The target is a possible death-on-curing protein from Actinomycetes. The site is a mostly helical surface, with aromatic and aliphatic side chains bordered by charged residues and loops.

Target sequence: MSLWWPVFDDVQSWVTRNGFIARDWGLFDAALNRPLATIGGQEVYPTLWDKAAAFLDSIERSHPFVDGNKRVGFLMVALVLTGNGVDISHISDDDWFELIIQAAAGHLEVAEGASRIRGLVEAEGRPRA

The starting design, a 63-residue minibinder with four helices: SYSLAQRRLLELLDAVAPDLSEEAQRDFRRRIEATEGNDSEALVDVILDIYAPYMPDFLERIR

Predicted complex (target, then binder):
């Protein structure tokens, strides 16, 4: 089943209206598109967990905004999970904080981040979307 | 009835409802129901509008 993915213009519009100032829109566009990458017709980030982790990693490493890159990173993970029907309402603030801070510190490889996000979603036996 | 994404949004809305006025709850419900046609902009807007203003302590912690 194909995944829903946000369109750059829609997200750009929202973050601008909500006070985030881009240092470089090209970096944010690249971050949004990295999860969609293919090589030889095969997705580099095949699962929703891989895609969310790659998006977060790119935002935190490239720092596309003057301020609020951690907040944008959280919001984009929440967006793509919720937009694909994944329930994240049970994930605690402390668990989100730890995920985001580790990604921002460069301490979370994409594959490990994907495992972590999946583990947080599935902590109560909940099926993936 | 509702798509899977719409159902998850309604569940999220219920979880944050104690922090919302009755009017805000009705407004978000209308916006969630308006995503029926896979309107990408509407889906992006409603999802982010729910998360951004209703987790202020967390968002402040990760500035």
């Amino acid at each position: 089943m194909s995944l829903w993915w946000p369109v750059f213009d829609d997200v750009q519009s929202w973050v601008t209206r909500n006070g985030f100032i881009a240092r470089d829109w090209g970096l944010f566009d690249a971050a949004l598109n990295r999860p969609l990458a293919t090589i030889g017709g095969q997705e580099v980030y095949p699962t929703l967990w891989d895609k969310a982790a790659a998006f977060l990693d790119s935002i935190e490493r490239s720092h596309p905004f003057v301020d609020g890159n951690k907040r944008v990173g959280f919001l984009m993970v929440a967006l793509v999970l919720t937009g694909n029907g994944v329930d994240i309402s049970h994930i605690s603030d402390d668990d989100w904080f730890e995920l985001i801070i580790q990604a921002a510190a460069g301490h979370l490889e994409v594959a490990e981040g994907a495992s972590r996000i999946r583990g947080l979603v599935e902590a109560e036996g909940r099926p993936r979307a | 009835s509702y798509s899977l994404a719409q159902r998850r949004l309604l569940e999220l809305l219920d979880a944050v409802a104690p922090d919302l006025s009755e009017e805000a709850q009705r407004d978000f419900r209308r916006r969630i129901e308006a995503t029926e046609g896979n309107d990408s902009e509407a889906l992006v807007d409603v999802i982010l509008d729910i998360y951004a203003p209703y987790m202020p302590d967390f968002l402040e912690r990760i500035r």

Every structure here, and every gain, loss or neutral effect, is a computational estimate rather than a measurement. Each step makes substitutions in the binder and is compared with the reference, the best design so far.

## Step 1: R63E

Q: The binder's terminal R63 forms a salt bridge with target D67 and lies near the like-charged target R71. Is R63E favourable or unfavourable for binding?

A: Neither; it is predicted to be neutral, and the reference stands. E63 sits near the like charge of target D67 but hydrogen-bonds to the backbone of target G68 and K70. These bonds may offset the lost salt bridge.

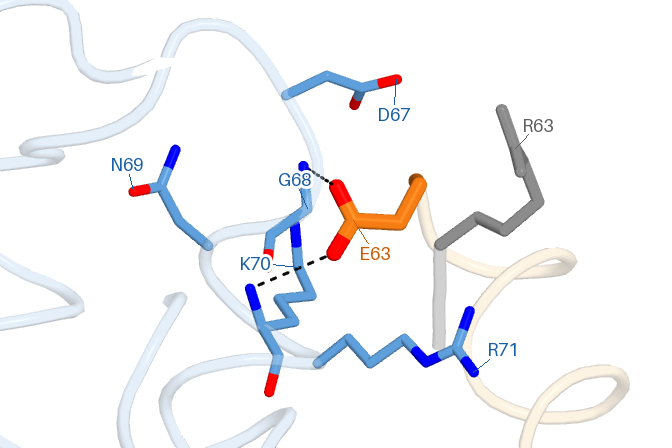
R63E beside target D67, G68, K70 and R71, with the old side chain gray, the new one orange and target residues blue. These views use one predicted model apiece and draw its polar contacts as dashes; some don't hold up in repeat predictions, and the text doesn't count them.

## Step 2: D45E/L48Q

Q: In binder helix 3, D45 pairs with target R17, while L48 nestles against target W14, L75, M76 and L79. Does D45E/L48Q weaken or strengthen the association?

A: It weakens the predicted association greatly and is dropped. E45 keeps the salt bridge. Q48 hydrogen-bonds to target W14 and N18 but leaves L75, M76 and L79, and the binder shifts position. Lost hydrophobic packing is the likely cause, though neither substitution is tested alone.

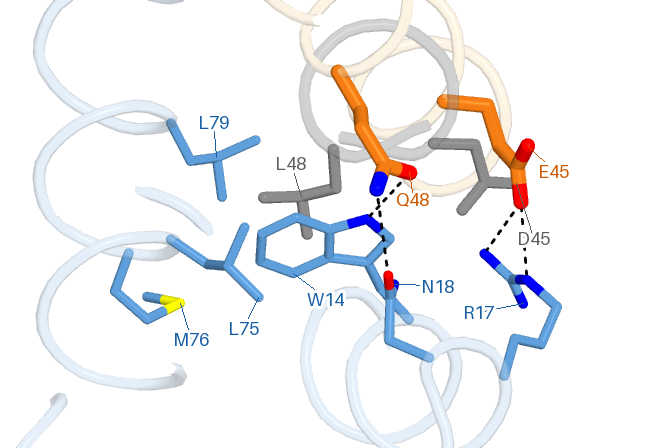
D45E/L48Q with target W14, R17, N18, L75, M76 and L79.

## Step 3: L43F

Q: L43, in binder helix 3, rests against target W4. In which direction, if any, does L43F move binding?

A: Upward: predicted binding improves, and this becomes the reference. F43 touches target G83 as well as W4. Binder L12 now meets target T82, and binder R8 moves its hydrogen bond from the backbone of target G85 to that of G83. The larger aromatic side chain probably fills this edge of the site better.

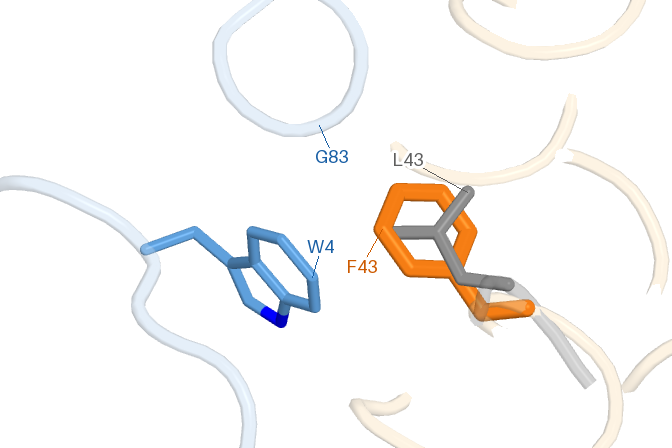
L43F with target W4 and G83.

## Step 4: L48G

Q: Return to binder L48, set against target W14, L75, M76 and L79. Is L48G favourable or unfavourable?

A: Strongly unfavourable in the prediction, so leucine stays. G48 only grazes target W14. Glycine probably leaves a cavity and may also loosen the helix. Like the glutamine variant, it suggests that this patch needs a substantial nonpolar side chain.

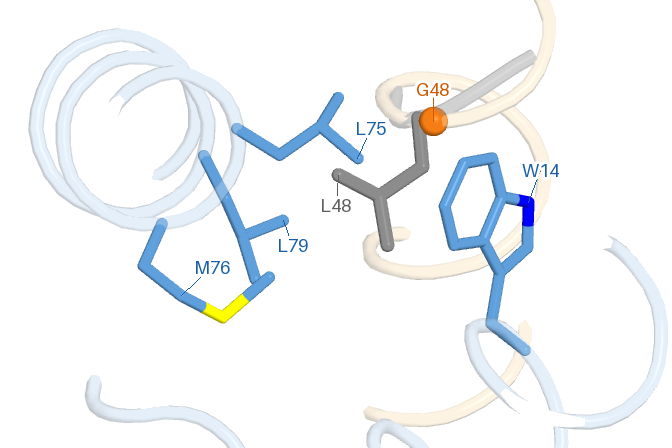
L48G with target W14, L75, M76 and L79.

## Step 5: A15S

Q: A15, in binder helix 1, just brushes target D87 and S89. Does A15S weaken or strengthen the association?

A: It is predicted to do neither, and alanine remains. S15 gains a backbone hydrogen bond with target R128. At the rim, where water competes for polar groups, such a bond may be worth little.

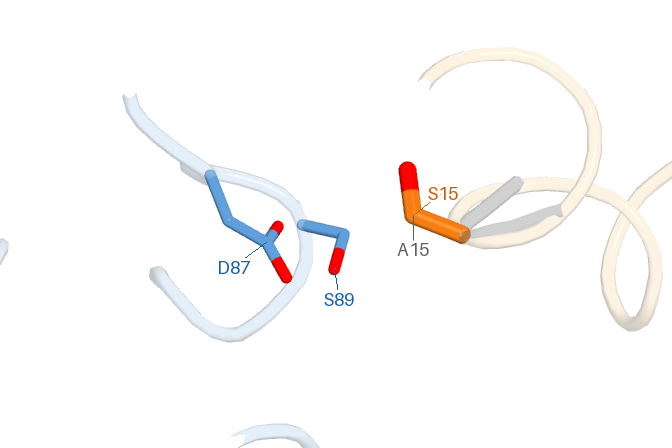
A15S near target D87 and S89.

## Step 6: E41R

Q: E41, in binder helix 3, forms a salt bridge with target R17 and a hydrogen bond with target S13. Its backbone bonds to target D10, whose negative charge lies close to its own. Which way, if any, does E41R move binding?

A: Upward: computed binding improves, and E41R joins the reference. R41 gives up target R17 but forms a salt bridge with D10, keeps both hydrogen bonds and adds one to the backbone of target D9. Replacing repulsion with attraction plausibly helps in this design, although one salt bridge is traded for another.

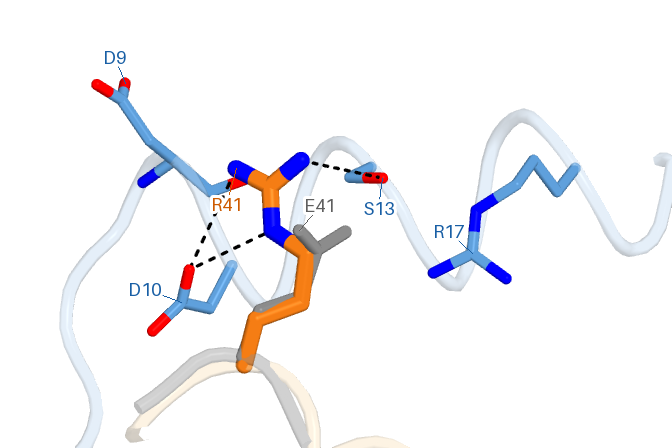
E41R with target D9, D10, S13 and R17.

## Step 7: R26A

Q: R26, in binder helix 2, has no lasting contact with the target. Is R26A favourable or unfavourable?

A: Neither; it looks neutral in the model, and the reference is unchanged. A26 also stays clear of the target, and alanine presumably supports the helix well enough.

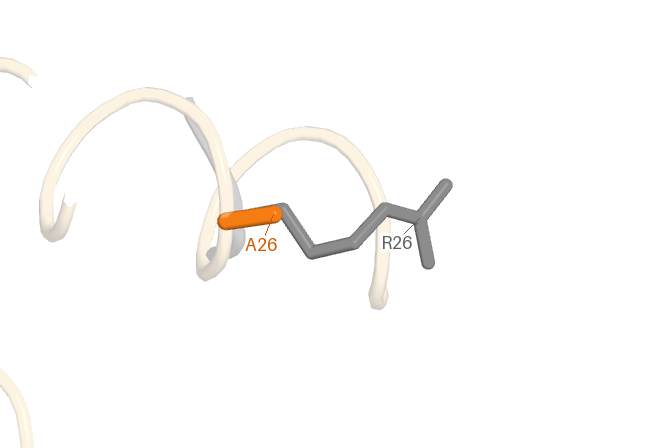
R26A, with no target residue close enough to draw.

## Step 8: A52M/P53V

Q: Late in binder helix 3, A52 touches target W14, while P53 has no regular partner on the target. Does A52M/P53V weaken or strengthen the association?

A: It strengthens the predicted association, and both substitutions are carried forward. M52 still lies against target W14, and V53 stays off the interface. Elsewhere, binder Y54 bonds to the backbone of target S89, while binder L59 and R8 gain packing against target L75 and G83, respectively. Methionine may cover the tryptophan better, or removing proline may regularise the helix; this step cannot separate the two.

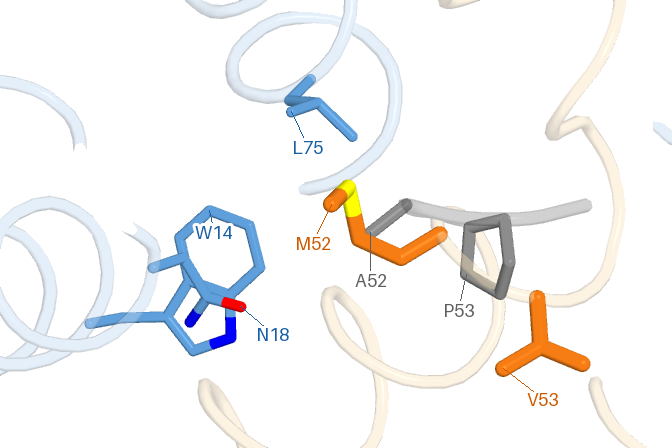
A52M/P53V with target W14, N18 and L75.

## Step 9: F58I

Q: F58, in binder helix 4, sits among target F74, D93, W96 and F97. In which direction, if any, does F58I move binding?

A: No change is predicted, so phenylalanine stays. I58 reaches the same partners, which suggests that hydrophobic bulk matters more here than an aromatic ring.

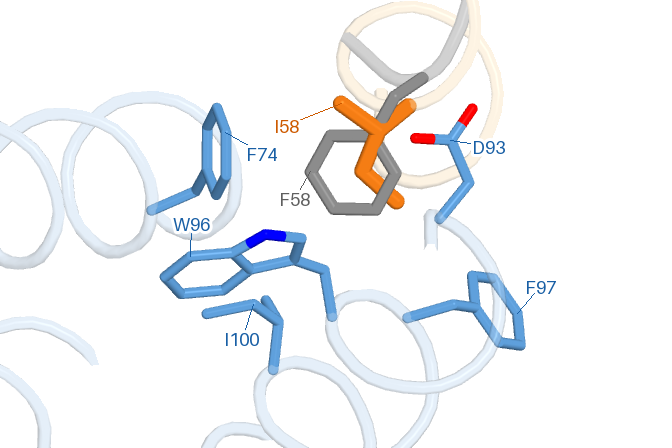
F58I with target F74, D93, W96 and F97.

## Step 10: S40G

Q: S40, early in binder helix 3, hydrogen-bonds to target D10. Is S40G favourable or unfavourable?

A: Neither, by the computed estimate, and serine is retained. G40 loses the bond and makes only glancing contact with target D10. The bond seems dispensable, perhaps because binder R41 also holds that aspartate.

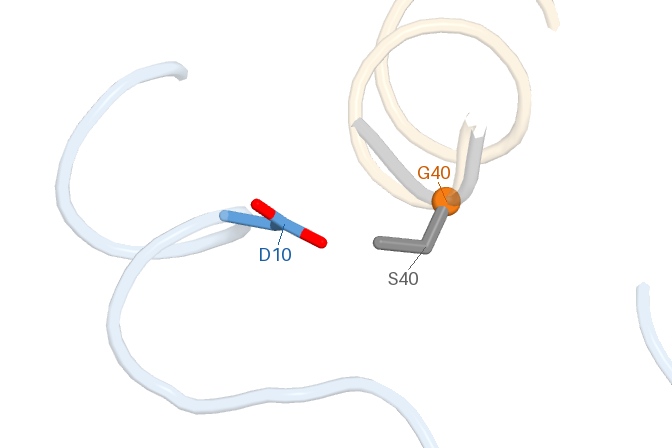
S40G beside target D10.

## Step 11: M55V

Q: M55, in the loop between binder helices 3 and 4, leans on target F74. Does M55V weaken or strengthen the association?

A: It does neither in the prediction, and the reference stands. V55 still touches target F74, so a shorter nonpolar side chain appears sufficient.

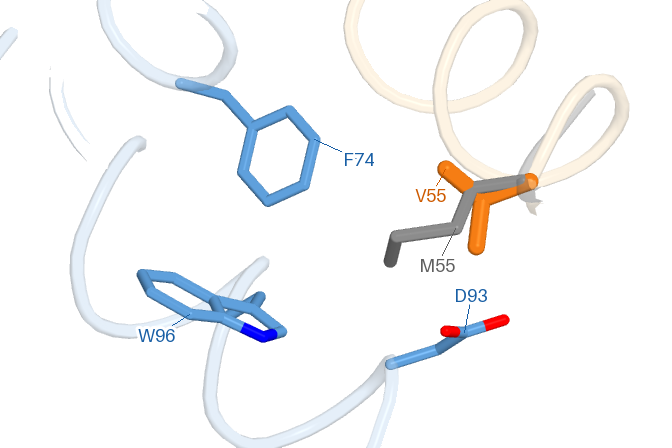
M55V with target F74, D93 and W96.

## Step 12: N38D/R41E

Q: Binder N38 lies in a loop without steady target contact, while R41 holds target D10 through a salt bridge and a backbone hydrogen bond. Which way, if any, does N38D/R41E move binding?

A: Modelled binding stays about level, and neither substitution is kept. D38 finds no partner. E41 retains the backbone bond and pairs with target R17, which may compensate for bringing a negative charge close to target D10.

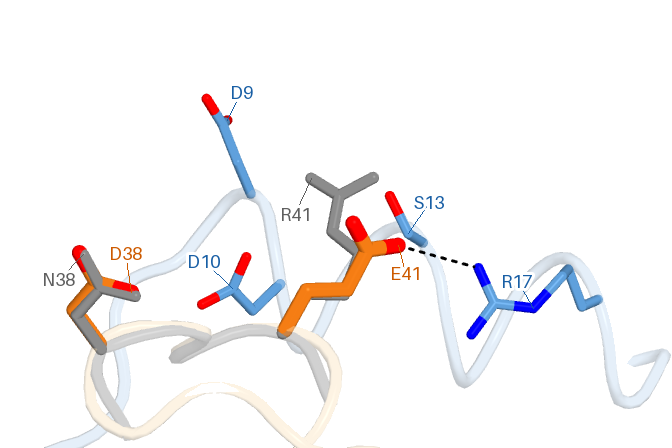
N38D/R41E with target D9, D10, S13 and R17.

## Step 13: R41E

Q: Now take binder R41, paired with target D10, on its own. Is R41E favourable or unfavourable?

A: Neither; the prediction is neutral, and arginine remains. E41 again pairs with target R17 and hydrogen-bonds to target S13. Notice that reversing step 6 does not undo its gain. The reference has since acquired A52M/P53V, so context may matter, but the contacts do not explain the difference.

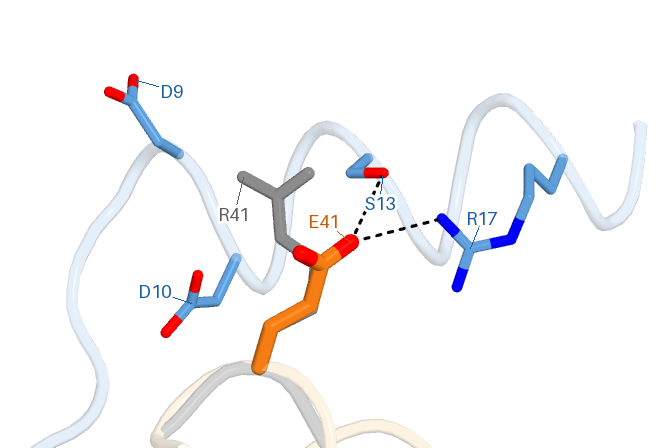
R41E with target D9, D10, S13 and R17.

## Step 14: R8H

Q: R8, in binder helix 1, lies along target G83, N84 and G85 and hydrogen-bonds to the G83 backbone. Does R8H weaken or strengthen the association?

A: It weakens the modelled association and is set aside. H8 keeps only the contact with target G85. Histidine probably lacks the reach that lets arginine bond to the backbone at the end of this target helix.

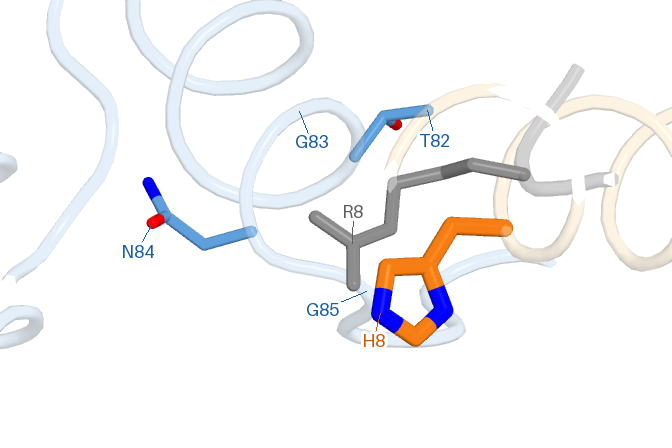
R8H with target T82, G83, N84 and G85.

## Step 15: D49P

Q: D49, within binder helix 3, hydrogen-bonds to target W14. In which direction, if any, does D49P move binding?

A: Downward: predicted binding deteriorates, so aspartate stays. P49 touches target W14 without the hydrogen bond, and binder S40 switches from target D10 to W4. Proline has no backbone NH for helical bonding, so distortion may add to the cost of the lost bond.

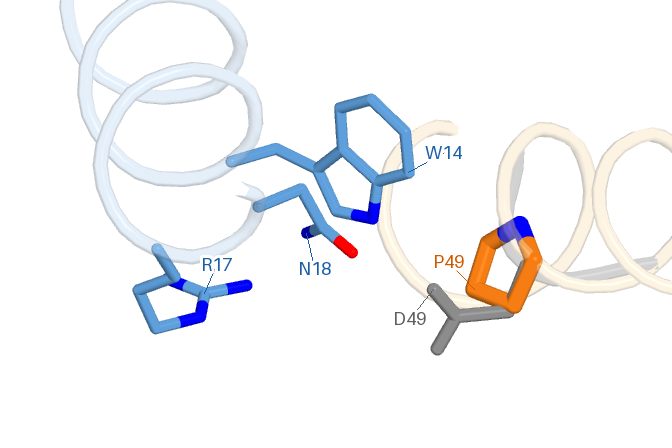
D49P with target W14, R17 and N18.

## Step 16: V44P

Q: V44, in binder helix 3, fits against target W4, D10 and L79. Is V44P favourable or unfavourable?

A: It is predicted to be highly unfavourable, and valine is kept. P44 retains only target L79, while binder S40 and R41 lose hydrogen bonds to target D10. Proline probably disturbs the start of the helix, unseating several contacts together.

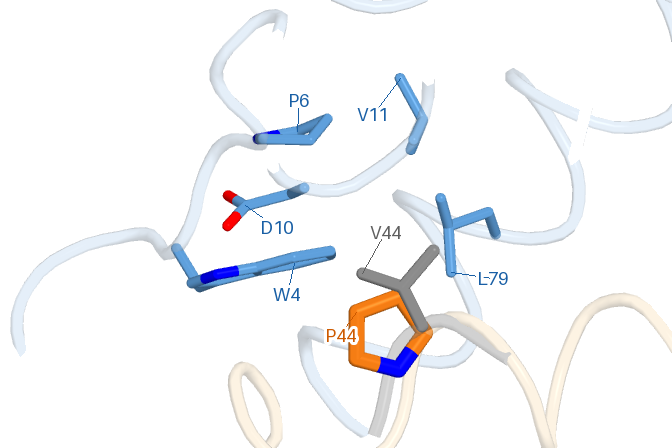
V44P with target W4, P6, D10, V11 and L79.

## The resulting design

The best design carries E41R/L43F/A52M/P53V. It is predicted to bind far better than the start, and its interface is modelled with confidence.

Its sequence: SYSLAQRRLLELLDAVAPDLSEEAQRDFRRRIEATEGNDSRAFVDVILDIYMVYMPDFLERIR

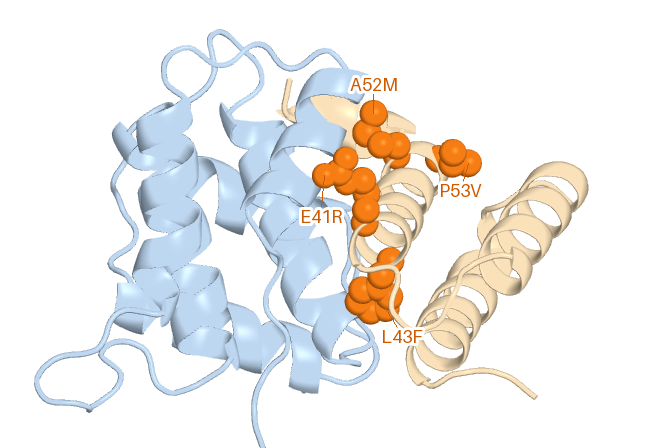
The whole final complex, with the target pale blue, the binder pale orange and side chains that differ from the start as orange spheres.

## What this target wants

The predictions favour an unbroken binder helix 3 with a nonpolar face against target W4, W14, L75, M76 and L79. Binder V44 and L48 appear central, and phenylalanine suits position 43 better than leucine. M52 and V53 are favoured as a pair. Binder I47 and Y51 extend this face toward target T82, though neither is tested.

Around that core, the models favour a long hydrogen-bond donor at binder position 8, reaching the backbone of target G83, and aspartate over proline at 49, beside target W14. Binder position 41 can use arginine to pair with target D10 or glutamate to pair with target R17; arginine's advantage appears only in the earlier design. Near target F74, binder positions 55 and 58 tolerate smaller hydrophobic side chains.

The predictions argue against proline at binder positions 44 and 49, histidine at 8, and removing the side chain at 48. Making 48 polar is probably costly too.